# Minibinder variants against a bacterial copper chaperone

Target, a bacterial copper chaperone: MTTTVLHVAGMSCQNCVKHVTEALRDVQGVDSVEVSLAGASATLQSAGPLSGDALRAAVEEAGYSITA

Starting minibinder: SNEYERAIRRATGFVMGHESGIFTVKVEGFTLTLDLEPDHLVLELFDKNGRLVLRKVLESREEITEDRVRAMVEEAIEIVKRRA

The predicted pose of the binder on its target:
Amino acid sequence: MTTTVLHVAGMSCQNCVKHVTEALRDVQGVDSVEVSLAGASATLQSAGPLSGDALRAAVEEAGYSITA
Amino acid sequence: SNEYERAIRRATGFVMGHESGIFTVKVEGFTLTLDLEPDHLVLELFDKNGRLVLRKVLESREEITEDRVRAMVEEAIEIVKRRA
Repeated sequence: MTTTVLHVAGMSCQNCVKHVTEALRDVQGVDSVEVSLAGASATLQSAGPLSGDALRAAVEEAGYSITA
Repeated sequence: SNEYERAIRRATGFVMGHESGIFTVKVEGFTLTLDLEPDHLVLELFDKNGRLVLRKVLESREEITEDRVRAMVEEAIEIVKRRA
């Protein structure tokens, strides 16, 4: 079980959280997604390592960005 | 521990530990989603084909208690067990 934490810029409302959640849950290998509005973060659980490029692409396609 | 018990613990813990956000987890091909706002919680369970099979709502801060949330999540997991 691997935990990945992403910091996501631009989430200002619950709809934003919903869009980010939907995008991330659909990335191959993701078992669970927890998105916190107040924390500006998404925490993912997976059985193995996730593709950082796939995670970034999903967040960006939803209209948001991962902060470095 | 098993996948069901872990899902119940994590979903319940998410609701009790946040004021707003979304938690989703895959359990035996089903998707369990909790959409939490300060005074409103929606639980939805989708089957392997993406069909909605359970929707529960708590509509006030007073209703959003650990016991009520755990019961809702356990109900969803029981459906998964019966249909998985």

All structures and binding outcomes here are predicted by computation, and none has been measured.

## Around target Gln14 and Leu37

Leu36Arg, in the binder's second strand, comes out ahead of the starting sequence in the prediction and becomes the working design. Both leucine and arginine hydrogen-bond to target Gln14 through the backbone. That bond is unchanged by the charged side chain, so the contacts do not explain the gain.

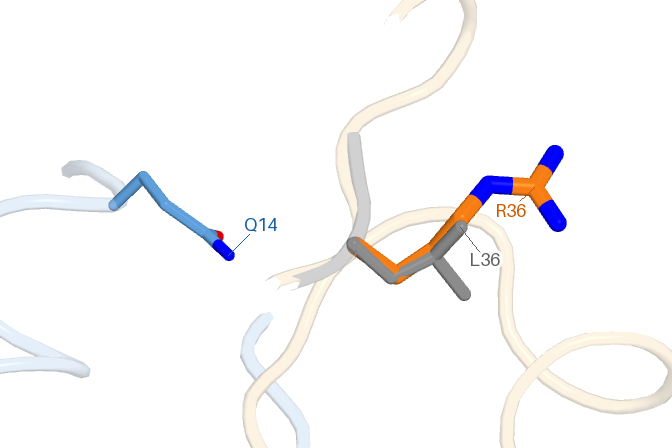
Leu36Arg beside target Gln14, with the old side chain in gray, the new one in orange and the target's residues in blue. Throughout, dashed lines are the polar contacts of just the one model drawn; the text counts only contacts that most of the models share.

Ser20Asn/Thr24Ile/Thr31Ile is computed to be strongly unfavorable and is dropped. In the working design, loop residue Ser20 rests against target Leu37 and shares a backbone hydrogen bond with it. Binder Thr24, in the first strand, pairs with the backbone of target Val33 and nestles among target Thr21, Arg25 and Val33, while binder Thr31, in the second strand, makes no lasting contact. The variant cannot be placed reliably on the target, and this comparison alone does not single out a mutation.

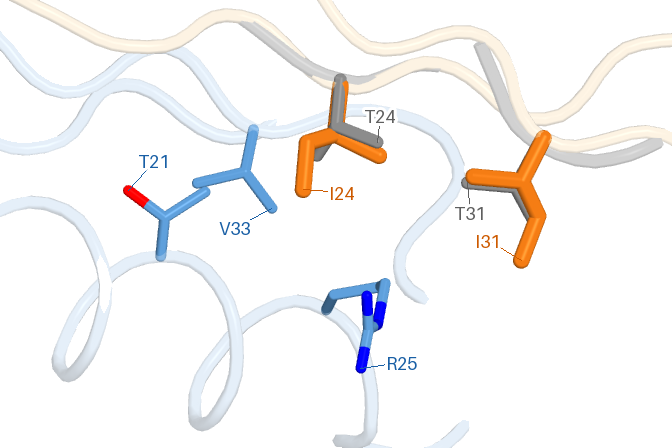
Thr24Ile and Thr31Ile, with target Thr21, Arg25 and Val33.

Ser20Asn/His40Arg/Leu52Val comes out ahead in the prediction, and all three mutations are carried forward. Binder Asn20 keeps serine's contacts with target Leu37 and adds a hydrogen bond to target Gln14, plausibly because its amide reaches farther than a hydroxyl. Binder positions 40 (third strand) and 52 (a loop) have no stable target contact before or after. The new bond is a possible explanation, but its effect is not isolated.

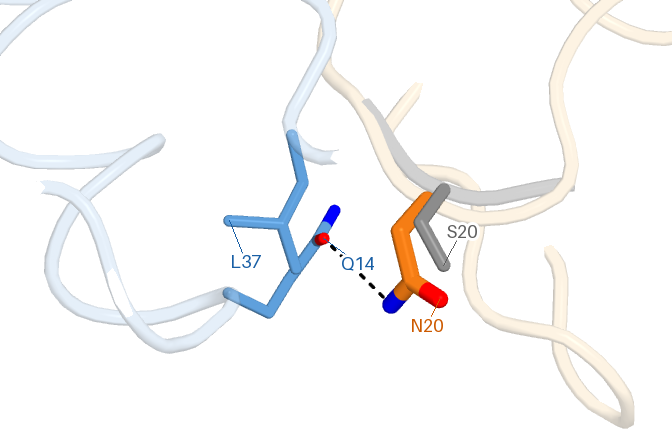
Ser20Asn, with target Gln14 and Leu37.

## The binder's first helix and first strand

Arg10Glu/His18Tyr/Glu37Asp falls far behind in the prediction, with no dependable bound model. Before mutation, Arg10 in the binder's first helix hydrogen-bonds to target Ser32 and leans on target Gln45. Binder loop residue His18 grazes target Glu34 and Ser36, and second-strand Glu37 lies against target Gln14. Reversing the charge at position 10 may repel the nearby target Glu34, though the bulkier ring and the shorter acid could also matter.

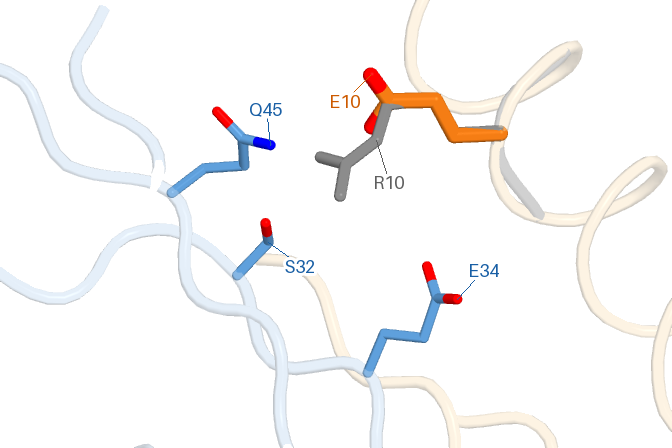
Arg10Glu, overlaid on the earlier design's pose, with target Ser32, Glu34 and Gln45.

Thr24Ile on its own is computed to be highly unfavorable. Threonine's fit against target Thr21, Arg25 and Val33 gives way to an uncertain binding mode, so this mutation could account for the earlier loss with Ser20Asn/Thr24Ile/Thr31Ile. Both side chains branch next to the backbone, but isoleucine has an ethyl group in place of the hydroxyl. Extra bulk in that constrained shape may fit poorly between the target's helix and strand.

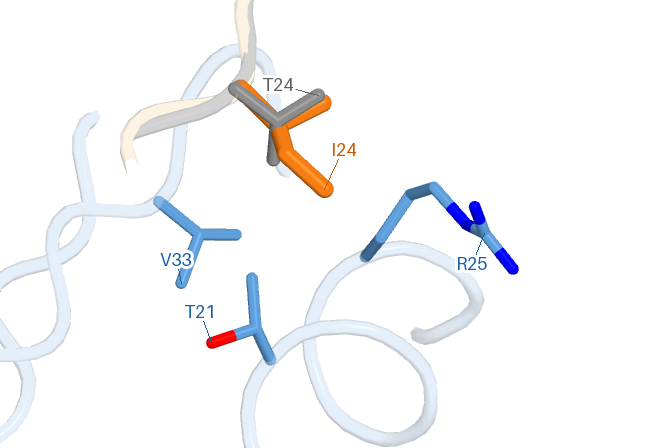
Thr24Ile, with target Thr21, Arg25 and Val33.

Asn2Ser, at the start of the first helix, comes out far behind in the prediction. Neither residue holds a contact with the target, yet the hydrogen bond from binder Asn20 to target Gln14 disappears. The contacts do not show how the mutation causes this.

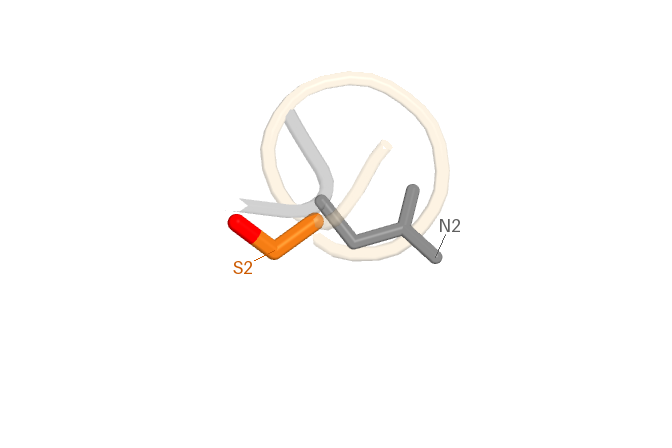
Asn2Ser, with no target residue near enough to draw.

Ile22Asn/Thr24Gln is computed to be very unfavorable, and no bound arrangement can be trusted. Binder Ile22, in the first strand, pairs with the backbone of target Val35 and presses against Val17, Lys18 and Thr21 on the target's helix. A polar asparagine probably covers that patch less well, while glutamine puts a longer side chain where binder Thr24 meets target Thr21, Arg25 and Val33. Either could be responsible.

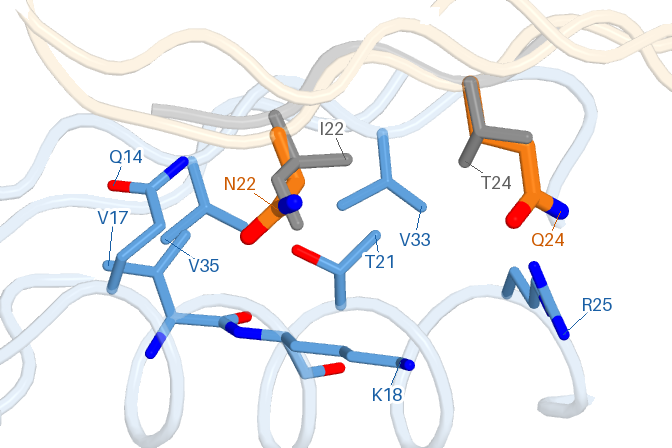
Ile22Asn/Thr24Gln, overlaid on the earlier pose, with target residues including Val17, Lys18, Thr21, Arg25, Val33 and Val35.

Arg10Tyr/Phe23Trp/Thr24Pro lands far behind in the prediction and leaves the docking unresolved. Proline has no backbone NH and suits strands poorly, so it may disrupt the pairing with target Val33. The variant also enlarges the first-strand ring that lies on target Glu34 and removes the arginine bonded to target Ser32, so proline cannot take sole blame.

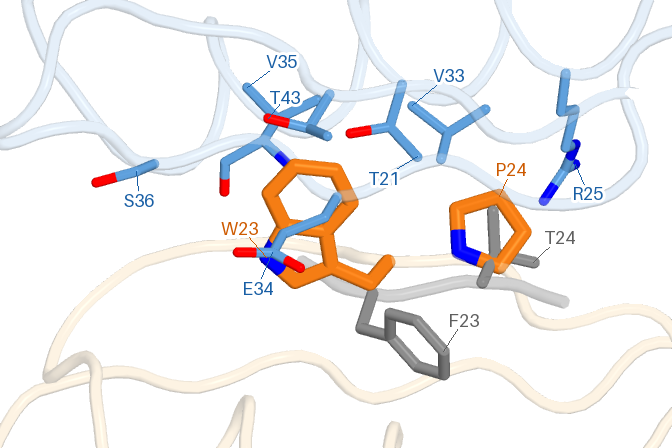
Thr24Pro and Phe23Trp, overlaid on the earlier pose, with target residues including Thr21, Arg25, Val33 and Glu34.

For Phe14Tyr/Thr24Glu, the computed effect is strongly unfavorable, with no reliable complex to inspect. Binder Phe14 reaches from the first helix to target Glu34, and tyrosine adds a hydroxyl to that ring. Glutamate at position 24 could in principle pair with target Arg25, but its charge may be costly to bury beside target Thr21 and Val33. The two effects are not separated.

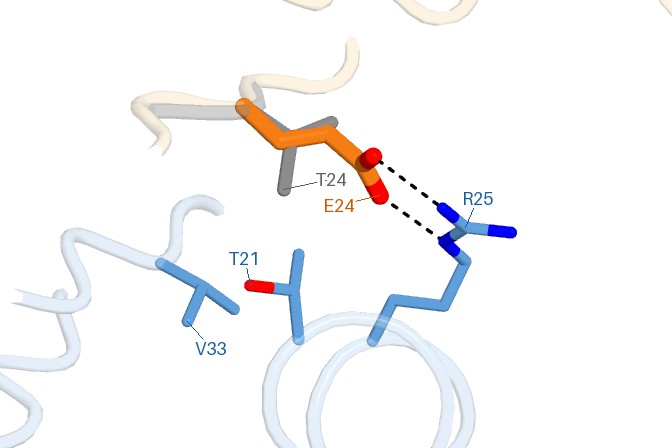
Thr24Glu, with target Thr21, Arg25 and Val33.

Val15Ile/Val25Arg is computed to be favorable, and both mutations join the working design. Position 15, in the first helix, stays out of regular contact with the target. In the first strand, binder Arg25 lies against target Ser32 as valine did, and its positive charge may suit the neighboring target Asp31, although no salt bridge appears. Binder Phe14 gains contact with target Ser36, while binder Arg10 lets go of target Ser32 and Gln45. This suggests a small rearrangement that either mutation could cause.

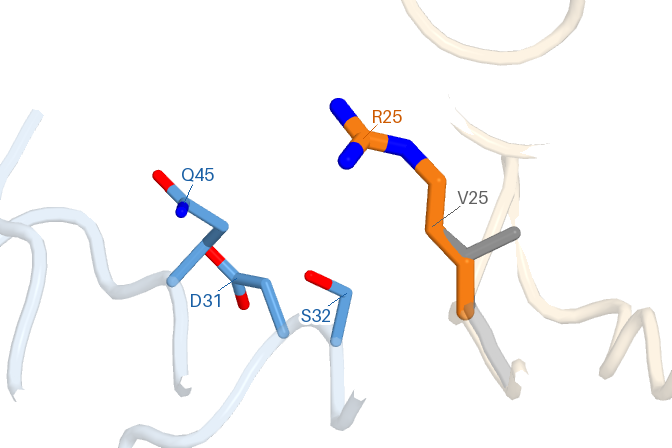
Val25Arg, with target Asp31, Ser32 and Gln45.

With Phe14Ile/Phe23His, the design comes out far behind in the prediction and has no well-defined placement. In the working design, Phe14 spans target Glu34, Val35 and Ser36, and binder Phe23 also covers Glu34. Isoleucine lacks the flat face of a phenyl ring, and histidine is smaller and more polar, so together they probably cover this target strand less well.

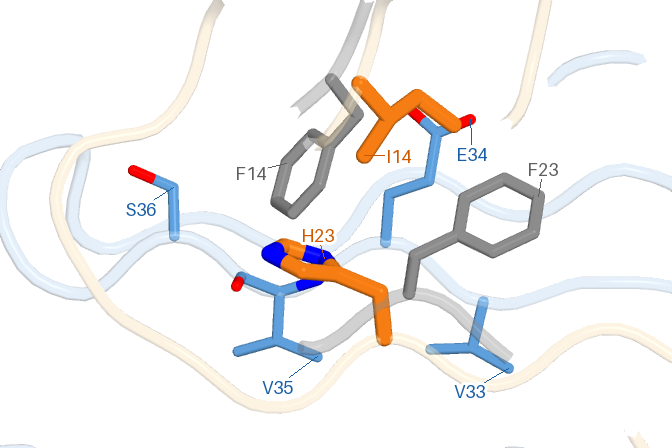
Phe14Ile/Phe23His, overlaid on the earlier pose, with target Val33, Glu34, Val35 and Ser36.

## The interface rim and the sheet behind it

Val57Ala, in the binder's fourth strand, comes out about level in the prediction, so the working design stays as it is. Neither side chain engages the target, which is consistent with the lack of effect.

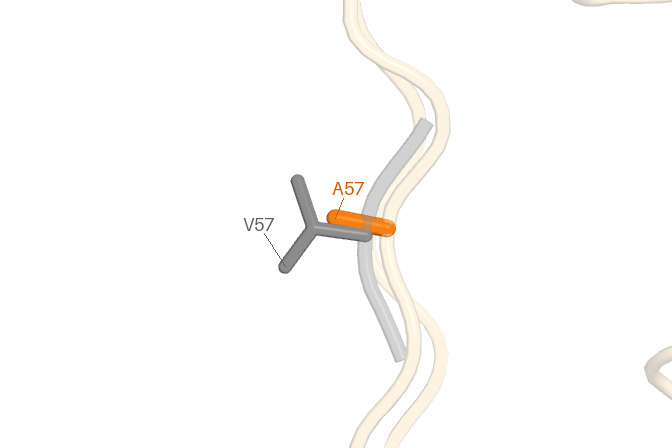
Val57Ala, with no target residue within drawing range.

Arg36Asn is computed to be unfavorable by a wide margin. Binder Arg36 contacts the target only through its backbone bond to Gln14, yet with asparagine the binding mode becomes uncertain. Leucine and arginine both support that bond. Asparagine is generally a poorer strand former than either, so it may disturb the local backbone.

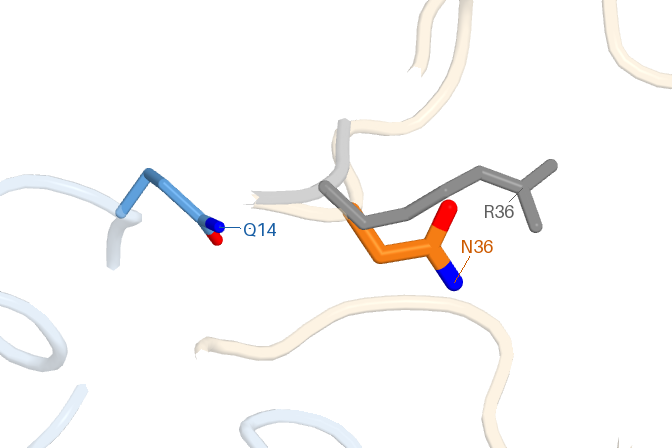
Arg36Asn, with target Gln14.

Arg9Asp/Val42Glu/Val57Ala comes out ahead in the prediction and becomes the working design. These positions lie in the first helix, third strand and fourth strand, and none has a persistent target contact before or after. Val57Ala alone is neutral, which points to the new acidic residues or to the combination. They make the binder more negative, but the contacts offer no explanation for the gain.

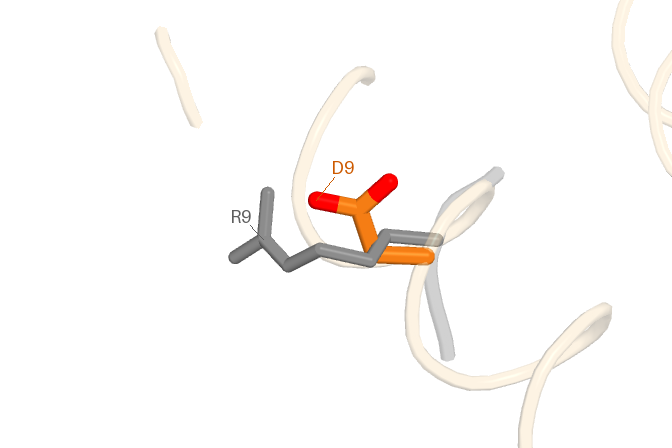
Arg9Asp, with no target residue close enough to show.

## Along the target's helix and strand edge

Asn20Glu/Ile22Leu/Thr33Ser ends up far behind in the prediction, without a credible bound structure. Glutamate replaces the neutral amide that bonds to target Gln14 with a longer, charged group. Leucine keeps position 22 hydrophobic but moves its branch point, which may spoil the fit to target Val17, Lys18 and Thr21. Binder Thr33, in the second strand, only brushes target Arg25, though it cannot be ruled out.

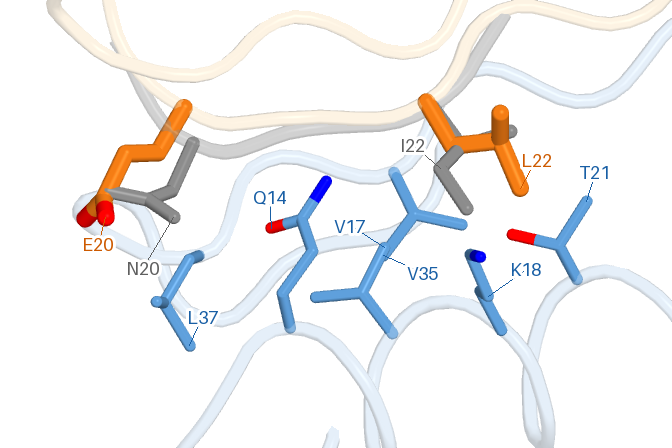
Ile22Leu and Asn20Glu, with target Gln14, Val17, Lys18, Thr21, Val35 and Leu37.

Phe14Tyr/Ile22Val/Phe23Ala is computed to be strongly unfavorable. Binder Tyr14 still lies on target Glu34 and Val35 and now hydrogen-bonds to the backbone of target Val35 and Ser36. Binder Val22 keeps isoleucine's partners, but Ala23 scarcely reaches target Val33 and Glu34. Elsewhere, binder Arg10 meets target Gln45, binder Asp35 meets target Lys18, and binder Lys26 bonds to the backbone of target Arg25. The lost nonpolar surface at positions 22 and 23 may outweigh these additions.

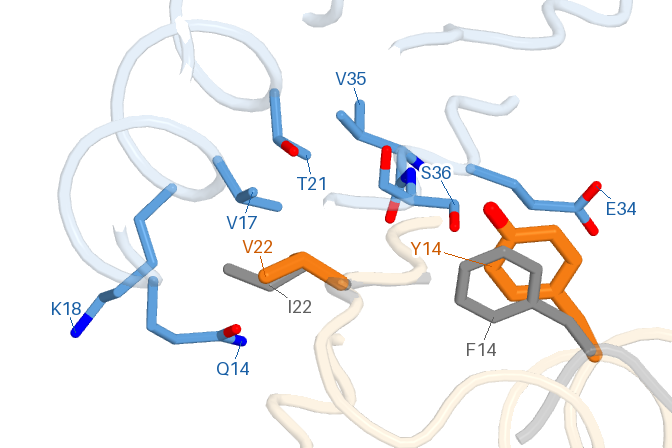
Ile22Val and Phe14Tyr, with target residues including Val17, Lys18, Thr21, Glu34, Val35 and Ser36.

Thr24Leu/Thr33Ile/Asp35Thr is computed to be roughly neutral and is not adopted. Binder Leu24 keeps the backbone bond to target Val33 and sits against target Thr21 and Arg25, but no longer packs with Val33. In the second strand, Ile33 loses the faint contact with target Arg25, and Thr35 only skims target Gln14, to which aspartate was hydrogen-bonded. Binder Lys26 gains a bond to the backbone of target Arg25. In this combination, position 24 needs no hydroxyl and accepts a larger residue, perhaps because leucine branches farther from the backbone than isoleucine.

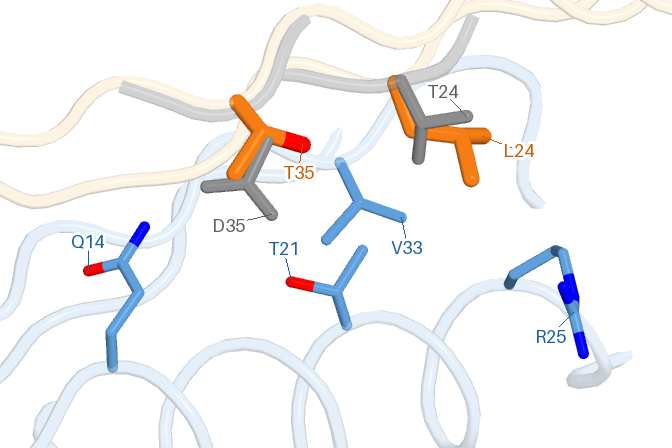
Thr24Leu and Asp35Thr, with target Gln14, Thr21, Arg25 and Val33.

Asn20Gln/Ile22Tyr/Glu37Arg comes out far behind in the prediction. Binder Gln20 holds on to target Leu37 but loses the hydrogen bond to target Gln14. Binder Tyr22 retains target Lys18, Thr21 and the backbone pairing with Val35, yet misses Val17. Binder Arg37 rests on target Gln14 as glutamate did, and binder Phe14 slips off target Ser36. The longer amide and the large ring both seem to fit less closely, though their costs cannot be separated.

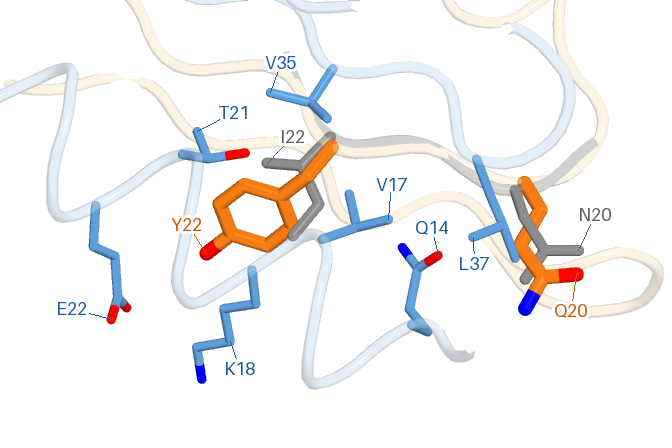
Ile22Tyr and Asn20Gln, with target residues including Gln14, Val17, Lys18, Thr21, Val35 and Leu37.

## The interface as a whole

The best design carries Arg9Asp/Val15Ile/Ser20Asn/Val25Arg/Leu36Arg/His40Arg/Val42Glu/Leu52Val/Val57Ala. It comes out far ahead of the start in the prediction, and its interface is modelled with confidence.

Final minibinder: SNEYERAIDRATGFIMGHENGIFTRKVEGFTLTLDREPDRLELELFDKNGRVVLRKALESREEITEDRVRAMVEEAIEIVKRRA

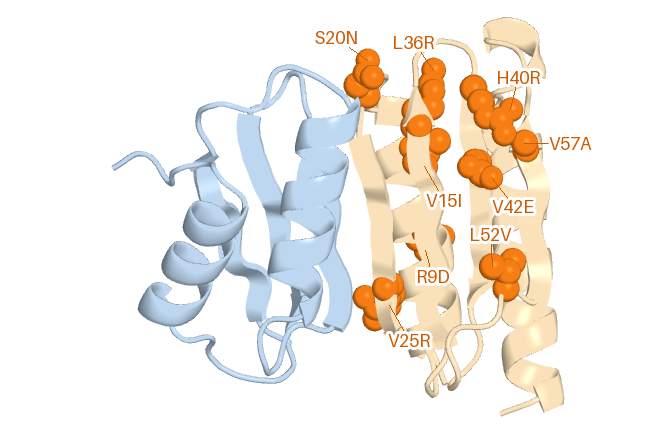
The final complex, with the target in pale blue, the binder in pale orange and the side chains that differ from the start as orange spheres.

The predictions favor a binder that extends the target's sheet, with the backbones of binder positions 20, 22, 24 and 26 bonded to target Leu37, Val35, Val33 and Asp31, respectively. Facing the target's helix, they favor isoleucine at 22 and a compact threonine at 24, where leucine is tolerated in one combination. Over target Glu34, they favor phenyl rings at 14 and 23, and binder Arg10 forms a salt bridge to that glutamate in the final model. Arginine suits binder position 25, beside target Ser32. Target Gln14 is best served by hydrogen bonds from binder Asn20 and Asp35 and the backbones of Gly21 and Arg36, with Glu37 alongside.

The clearest mutations to avoid are Thr24Ile, Arg36Asn and the unexplained Asn2Ser, each computed to be strongly unfavorable alone. The predictions also disfavor replacing binder Arg10, Phe14, Asn20, Ile22 or Phe23, or placing proline, glutamine or glutamate at 24, although that evidence comes only from combined mutations.